The starting design is an antibody Fv directed at the bacterial phosphocarrier protein HPr. All structures and binding effects described here are predicted by computation, with none measured in a laboratory.

Target sequence: MKEFKYVVTDNEGIHARPAGELVKLVKGFESTISIEKEGKKVDCRKLLALMGLGVKKGHEVTFTIEGADEEAAYEAVSKFMQENL

Starting design: VH: QVQLVQSGAEVKKPGASVKVSCKASGYTFTGDISHWVRQAPGQGLEWMGYIIPDSGTTKYNEKFKGKATMTSDTSASTAYMELSSLRSDDTAVYYCARLEVQEFSSTFYWGQGTTVTVSS VL: DIVMTQSPSTLSASVGDRVTITCKASQSVDKDLAWYQQKPGKAPKLLISDATSLQSGVPSRFSGSGSGTEFTLTISSLQPDDFATYFCQQDDSETLTFGQGTKLEIK

Residues are numbered sequentially along each chain. Heavy-chain I33, H35, I52 and L99 and light-chain E94 cover a helical patch formed by target L48, A49, M51 and G52. Heavy-chain V101 and E103 lie against the strand carrying target K41 and V42. Salt bridges join heavy-chain D54 to target K37, light-chain D30, D32 and D92 to target K27, and light-chain D32, D50 and D91 to target K46. Each variant is compared with the reference, the best design so far.

What does heavy-chain G31→H do in CDR-H1?

Prediction: The mutation is computed to be unfavorable. Glycine only grazes target K40 and G52, whereas histidine lies against target E12 and H15 and forms a backbone hydrogen bond with A16. Contacts with target M51 and G52 are lost elsewhere, suggesting a shift away from the helical patch.

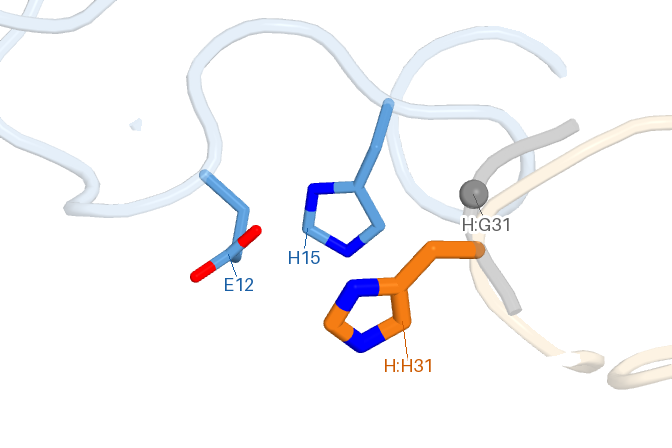
Heavy-chain G31→H near target E12 and H15, with the old binder laid onto the new pose, the old side chain gray, the new one orange and target residues blue. Here and below, any dashes link polar atoms that lie close in one sampled model; some don't hold up in repeat predictions, and the text doesn't count them.

How does heavy-chain D54→W fare with light-chain D50→Q?

Prediction: Predicted binding is reduced. The CDR-H2 tryptophan rests on target G54 and K56 instead of pairing with K37, and the CDR-L2 glutamine hardly reaches target K46. Light-chain D30 also loses target K27. The lost salt bridges probably outweigh the new packing.

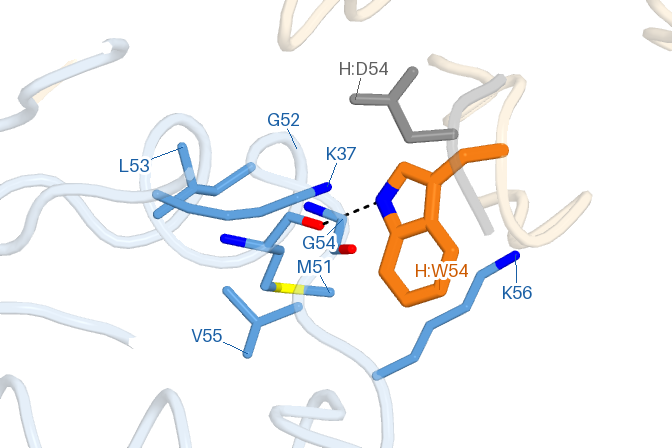
Heavy-chain D54→W with target K37, G54 and K56.

What follows from heavy-chain I52→Y in CDR-H2?

Prediction: This is predicted to be deleterious. Tyrosine keeps isoleucine's contact with target M51 but not G52, and heavy-chain I33 leaves target L48. Neighbors gain contacts with target M51 and K56, but the ring may fit poorly against the helix.

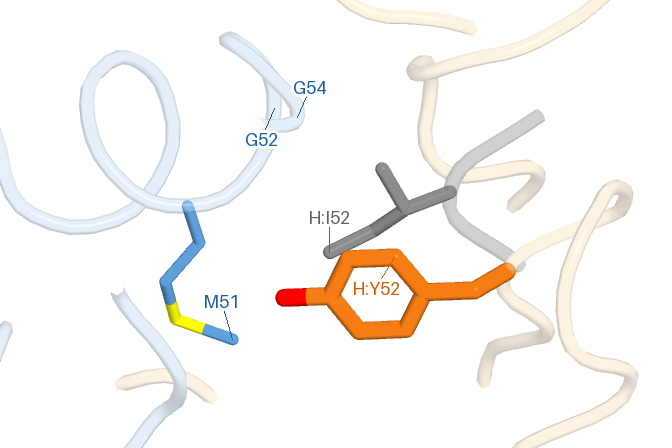
Heavy-chain I52→Y beside target M51, G52 and G54.

What if heavy-chain E103→D is combined with light-chain S93→Y?

Prediction: The pair is predicted to be neutral, and the reference stays. The shorter CDR-H3 acid no longer rests on target K41, while the CDR-L3 tyrosine, like serine, only brushes target L47 and L48.

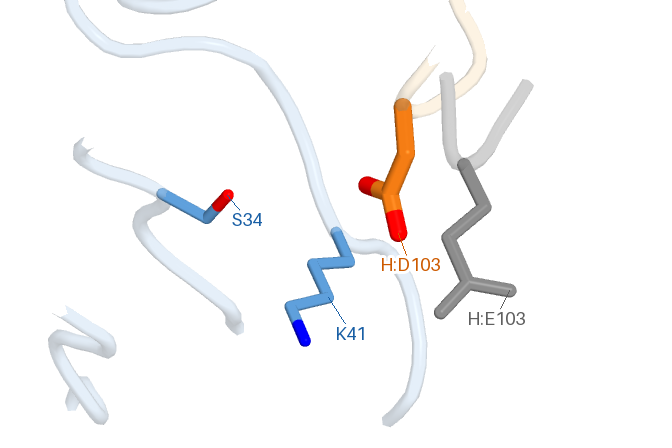
Heavy-chain E103→D near target S34 and K41.

What comes of heavy-chain D54→E with heavy-chain Q102→T?

Prediction: Predicted binding is improved, and both mutations enter the reference. Glutamate keeps the salt bridge to target K37 and adds packing against L53 and G54, despite approaching the like-charged E38. In CDR-H3, a marginal contact with target K41 gives way to a backbone hydrogen bond with D43, and heavy-chain V101 gains target K46. Either mutation, or both, could be responsible.

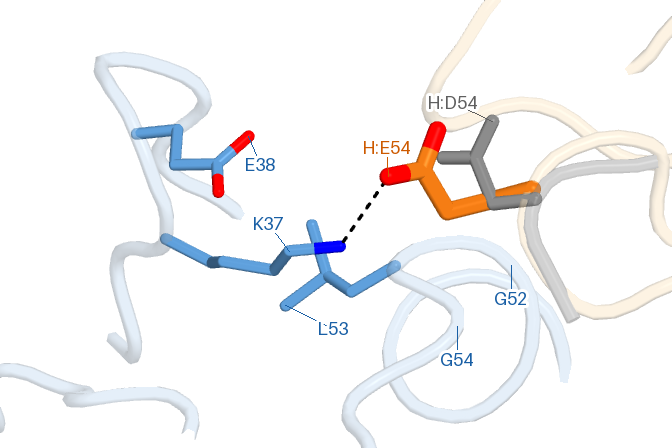
Heavy-chain D54→E among target K37, E38, L53 and G54.

How do heavy-chain E103→L and light-chain D30→E perform?

Prediction: Together they are predicted to be damaging. The CDR-L1 glutamate preserves the pairing with target K27, but leucine cannot make the salt bridge that heavy-chain E103 now forms with target K41. That loss, along with reduced packing elsewhere, is a plausible cause.

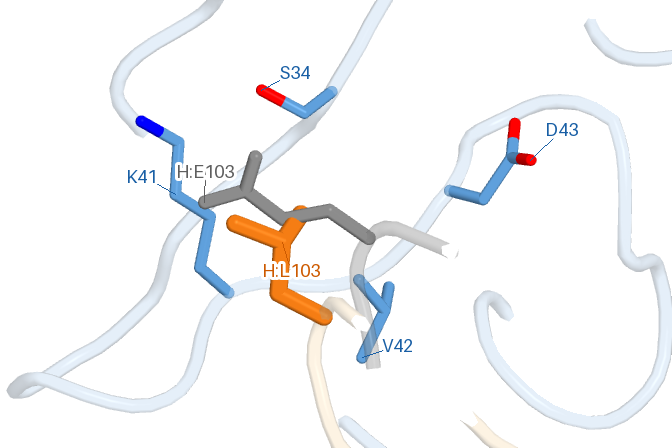
Heavy-chain E103→L beside target S34 and K41.

What happens with heavy-chain G31→S and heavy-chain E54→D?

Prediction: The combination is computed to be unfavorable. Serine adds a hydrogen bond to the backbone of target A49, but aspartate falls short of firm contact with target K37, L53 and G54. Salt bridges to target K40 and K46 also disappear elsewhere, so the shorter acid may be only part of the explanation.

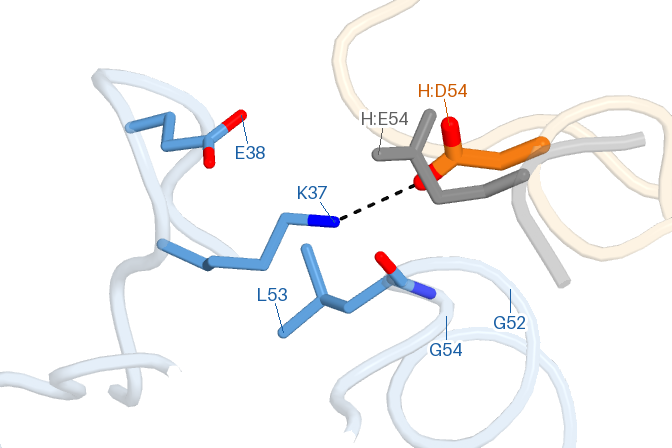
Heavy-chain E54→D with target K37, E38, L53 and G54.

What is the effect of light-chain D32→Y in CDR-L1?

Prediction: Predicted binding is reduced. Aspartate pairs with both target K27 and K46, while tyrosine merely leans on K46. A site between lysines appears better served by negative charge than by aromatic surface.

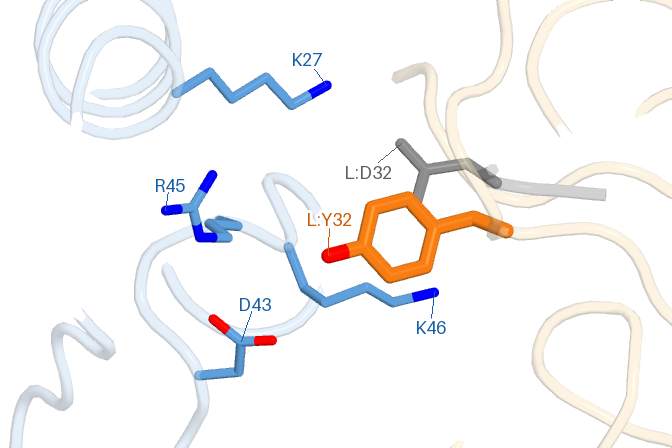
Light-chain D32→Y near target K27 and K46.

How does heavy-chain I33→F fare alongside heavy-chain E54→I?

Prediction: This variant is predicted to be deleterious. In CDR-H1, phenylalanine keeps target L48 and exchanges G52 for M51. Isoleucine at position 54 gives up the salt bridge to target K37 and scarcely meets L53 or G54, so greater hydrophobicity brings no better packing there.

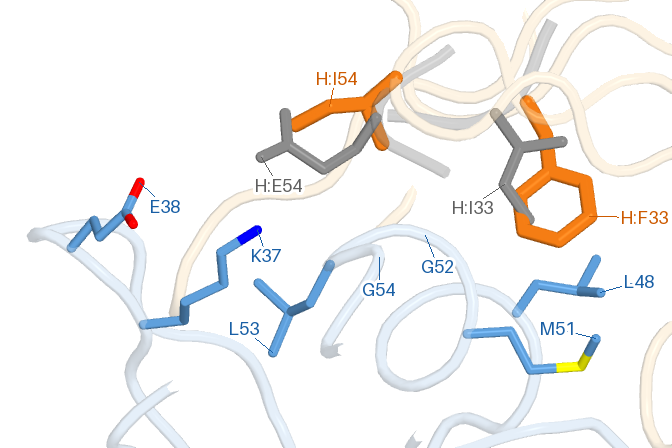
Heavy-chain E54→I and I33→F with target K37, L48, M51 and G52.

What do heavy-chain D32→Y and heavy-chain E103→N do together?

Prediction: They are predicted to be damaging. In the reference these acids, in CDR-H1 and CDR-H3, pair with target K40 and K41 respectively. Their uncharged replacements make only glancing contact, and heavy-chain T102 loses its backbone bond to target D43. Charge pairing along this strand seems valuable.

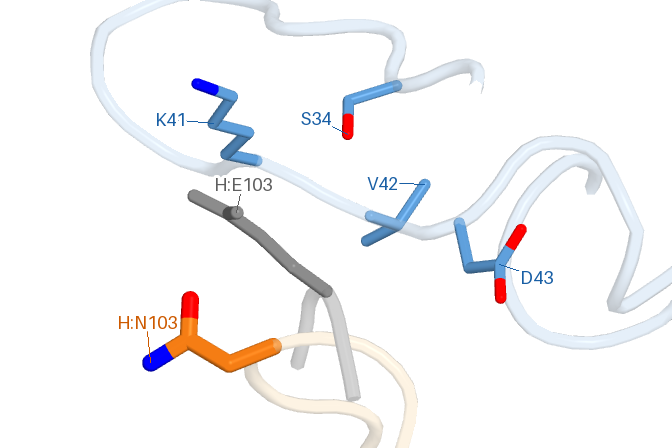
Heavy-chain E103→N near target S34, K41 and D43.

What about heavy-chain L99→T with light-chain D32→S?

Prediction: The computed effect is unfavorable. In CDR-H3, threonine loses leucine's faint contact with target L48 and A49. Serine offers a hydrogen bond to target K46 in place of salt bridges to K27 and K46, probably a poor trade, and light-chain D91 also lets go of K46.

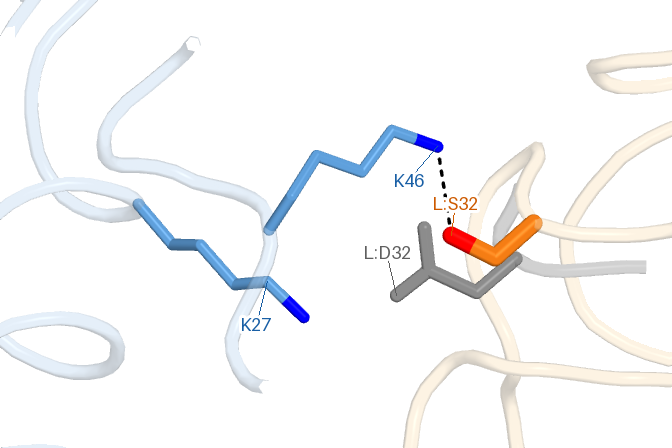
Light-chain D32→S with target K27 and K46.

What results from heavy-chain D32→E plus light-chain S93→N?

Prediction: Predicted binding is reduced. Glutamate retains the charge yet loses the salt bridge to target K40, which suggests that length matters too. Asparagine remains as peripheral to target L47 and L48 as serine, and heavy-chain H35 slips off L48.

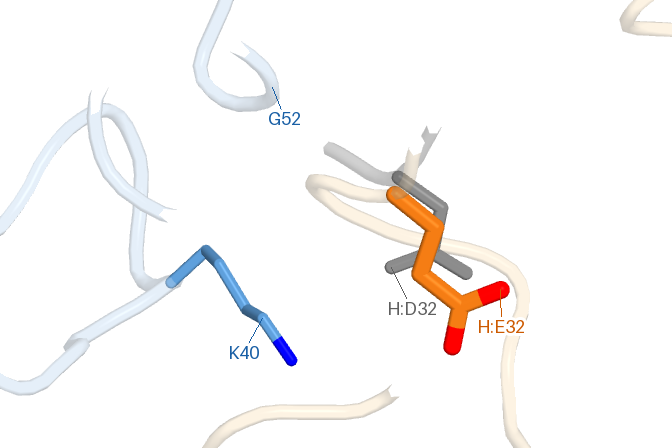
Heavy-chain D32→E near target K40 and G52.

How does the design respond to heavy-chain S106→F and light-chain D30→T?

Prediction: The pair is predicted to be deleterious. Where serine hardly reaches the target, the CDR-H3 phenylalanine covers target K46, L48 and A49. However, threonine turns the salt bridge with target K27 into a hydrogen bond, and heavy-chain V101 and T102 lose their holds on target K46 and D43. The ring may be displacing its own loop.

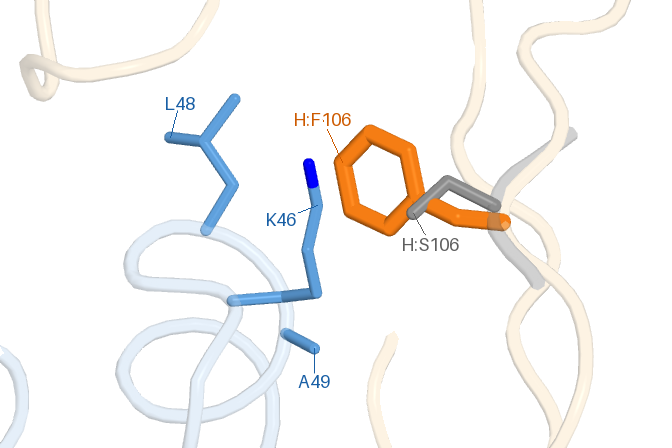
Heavy-chain S106→F with target K46, L48 and A49.

What does light-chain D91→Y do in CDR-L3?

Prediction: It is predicted to be advantageous and joins the reference. A salt bridge to target K46 is lost, tyrosine only skims K46 and L48, and light-chain E94 regains target M51. These contacts do not clearly explain the gain. Perhaps this acid is dispensable because light-chain D32 and D50 already pair with the same lysine.

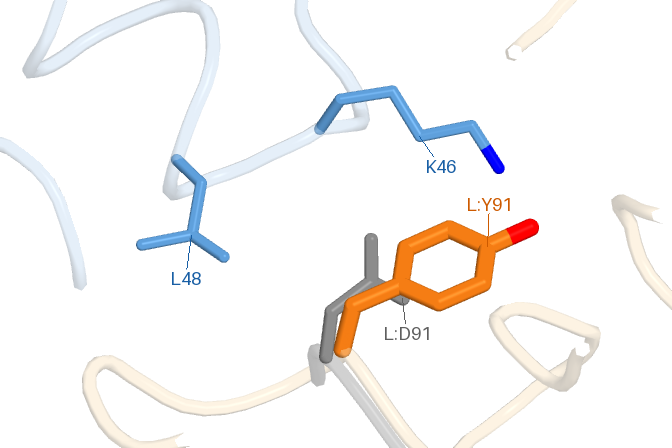
Light-chain D91→Y beside target K46 and L48.

What if heavy-chain F29→S accompanies heavy-chain I52→V?

Prediction: Predicted binding is greatly reduced. In CDR-H1, serine gains a hydrogen bond to target K40 where phenylalanine has no stable contact. The smaller valine keeps target G52 but loses M51, as does light-chain E94. Uncovering that methionine may contribute.

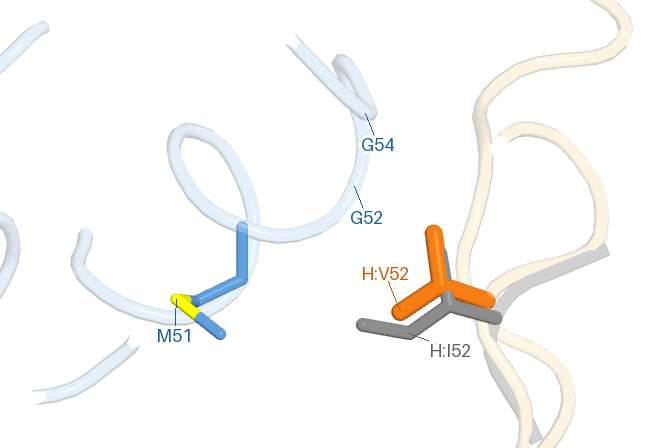
Heavy-chain I52→V beside target M51, G52 and G54.

How does heavy-chain T102→Y fare?

Prediction: The mutation is computed to be unfavorable. Tyrosine loses the backbone bond to target D43 and only grazes K41. Heavy-chain E103 gains backbone bonds to both but forfeits its salt bridge, and heavy-chain V101 leaves target K46. The bulky ring seems to rearrange how CDR-H3 meets the strand.

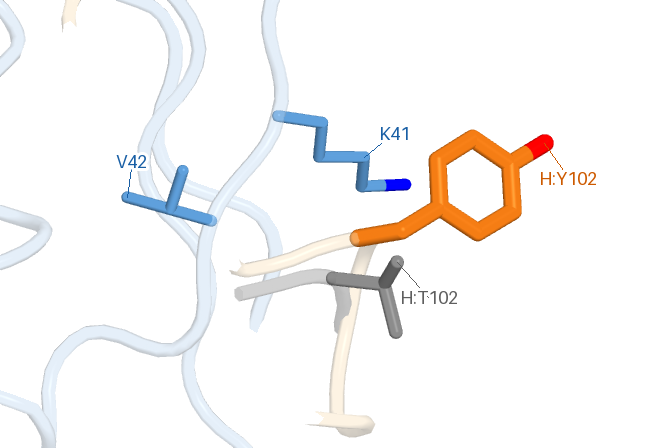
Heavy-chain T102→Y near target K41 and V42.

What does heavy-chain F29→S do alone?

Prediction: It is predicted to be damaging. Neither residue holds a stable target contact here, so phenylalanine may support CDR-H1 from within. The penalty is smaller than when heavy-chain I52→V is included, implying that valine carries its own cost.

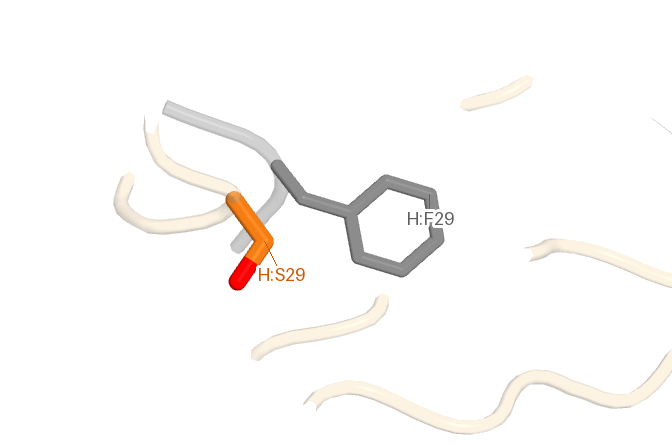
Heavy-chain F29→S, with no target residue close enough to draw.

What follows from heavy-chain E100→F in CDR-H3?

Prediction: This is predicted to be strongly deleterious. Neither side chain steadily engages the target, and the loss of light-chain D30 packing against target K27 hardly explains so large an effect. A changed loop shape or less negative charge near a lysine-rich surface could be involved.

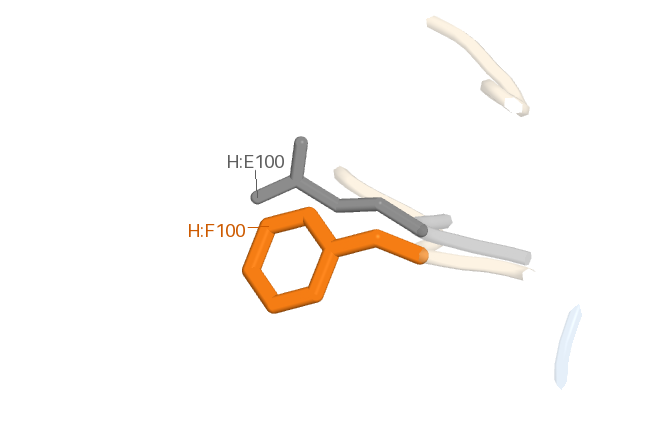
Heavy-chain E100→F, with the old binder laid onto the new pose and no target residue close enough to draw.

The best design overall carries heavy-chain D54→E and Q102→T and light-chain D91→Y. Its predicted binding is greatly improved over the start, and its interface is modelled with confidence.

Final design: VH: QVQLVQSGAEVKKPGASVKVSCKASGYTFTGDISHWVRQAPGQGLEWMGYIIPESGTTKYNEKFKGKATMTSDTSASTAYMELSSLRSDDTAVYYCARLEVTEFSSTFYWGQGTTVTVSS VL: DIVMTQSPSTLSASVGDRVTITCKASQSVDKDLAWYQQKPGKAPKLLISDATSLQSGVPSRFSGSGSGTEFTLTISSLQPDDFATYFCQQYDSETLTFGQGTKLEIK

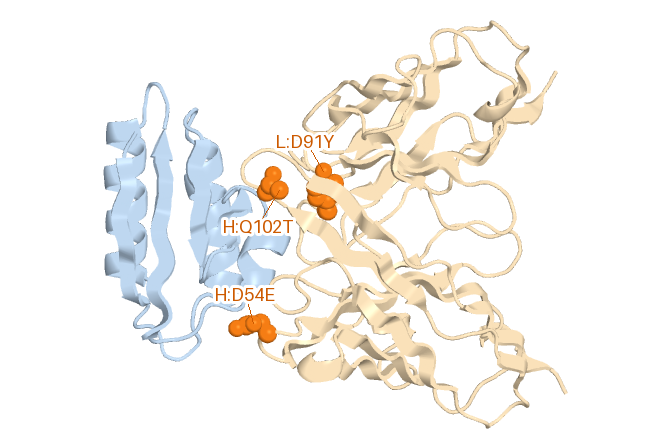
The whole final complex, with the target pale blue, the binder pale orange and side chains that differ from the start as orange spheres.

The predictions favor a binder that covers HPr's helical patch with moderately sized side chains and meets the surrounding lysines with acids. Heavy-chain I33, H35, I52, L99 and V101 carry the packing over target L48, A49, M51 and G52, with isoleucine preferred at position 52. Heavy-chain T102 suits a backbone bond to target D43.

Around that patch, they favor glutamate at heavy-chain 54 and 103 for target K37 and K41, aspartate at heavy-chain 32 near target K40 and G52, and acids at light-chain 30 and 92 for target K27 and at light-chain 32 and 50 for target K46. Several of these preferences rest on paired mutations or on contacts alone, and light-chain 91 does better with tyrosine than with aspartate.

The predictions argue against removing the other lysine-paired acids, placing bulky rings at heavy-chain 31, 52 or 102, and replacing heavy-chain F29 or E100 merely because they make no stable contact with the target.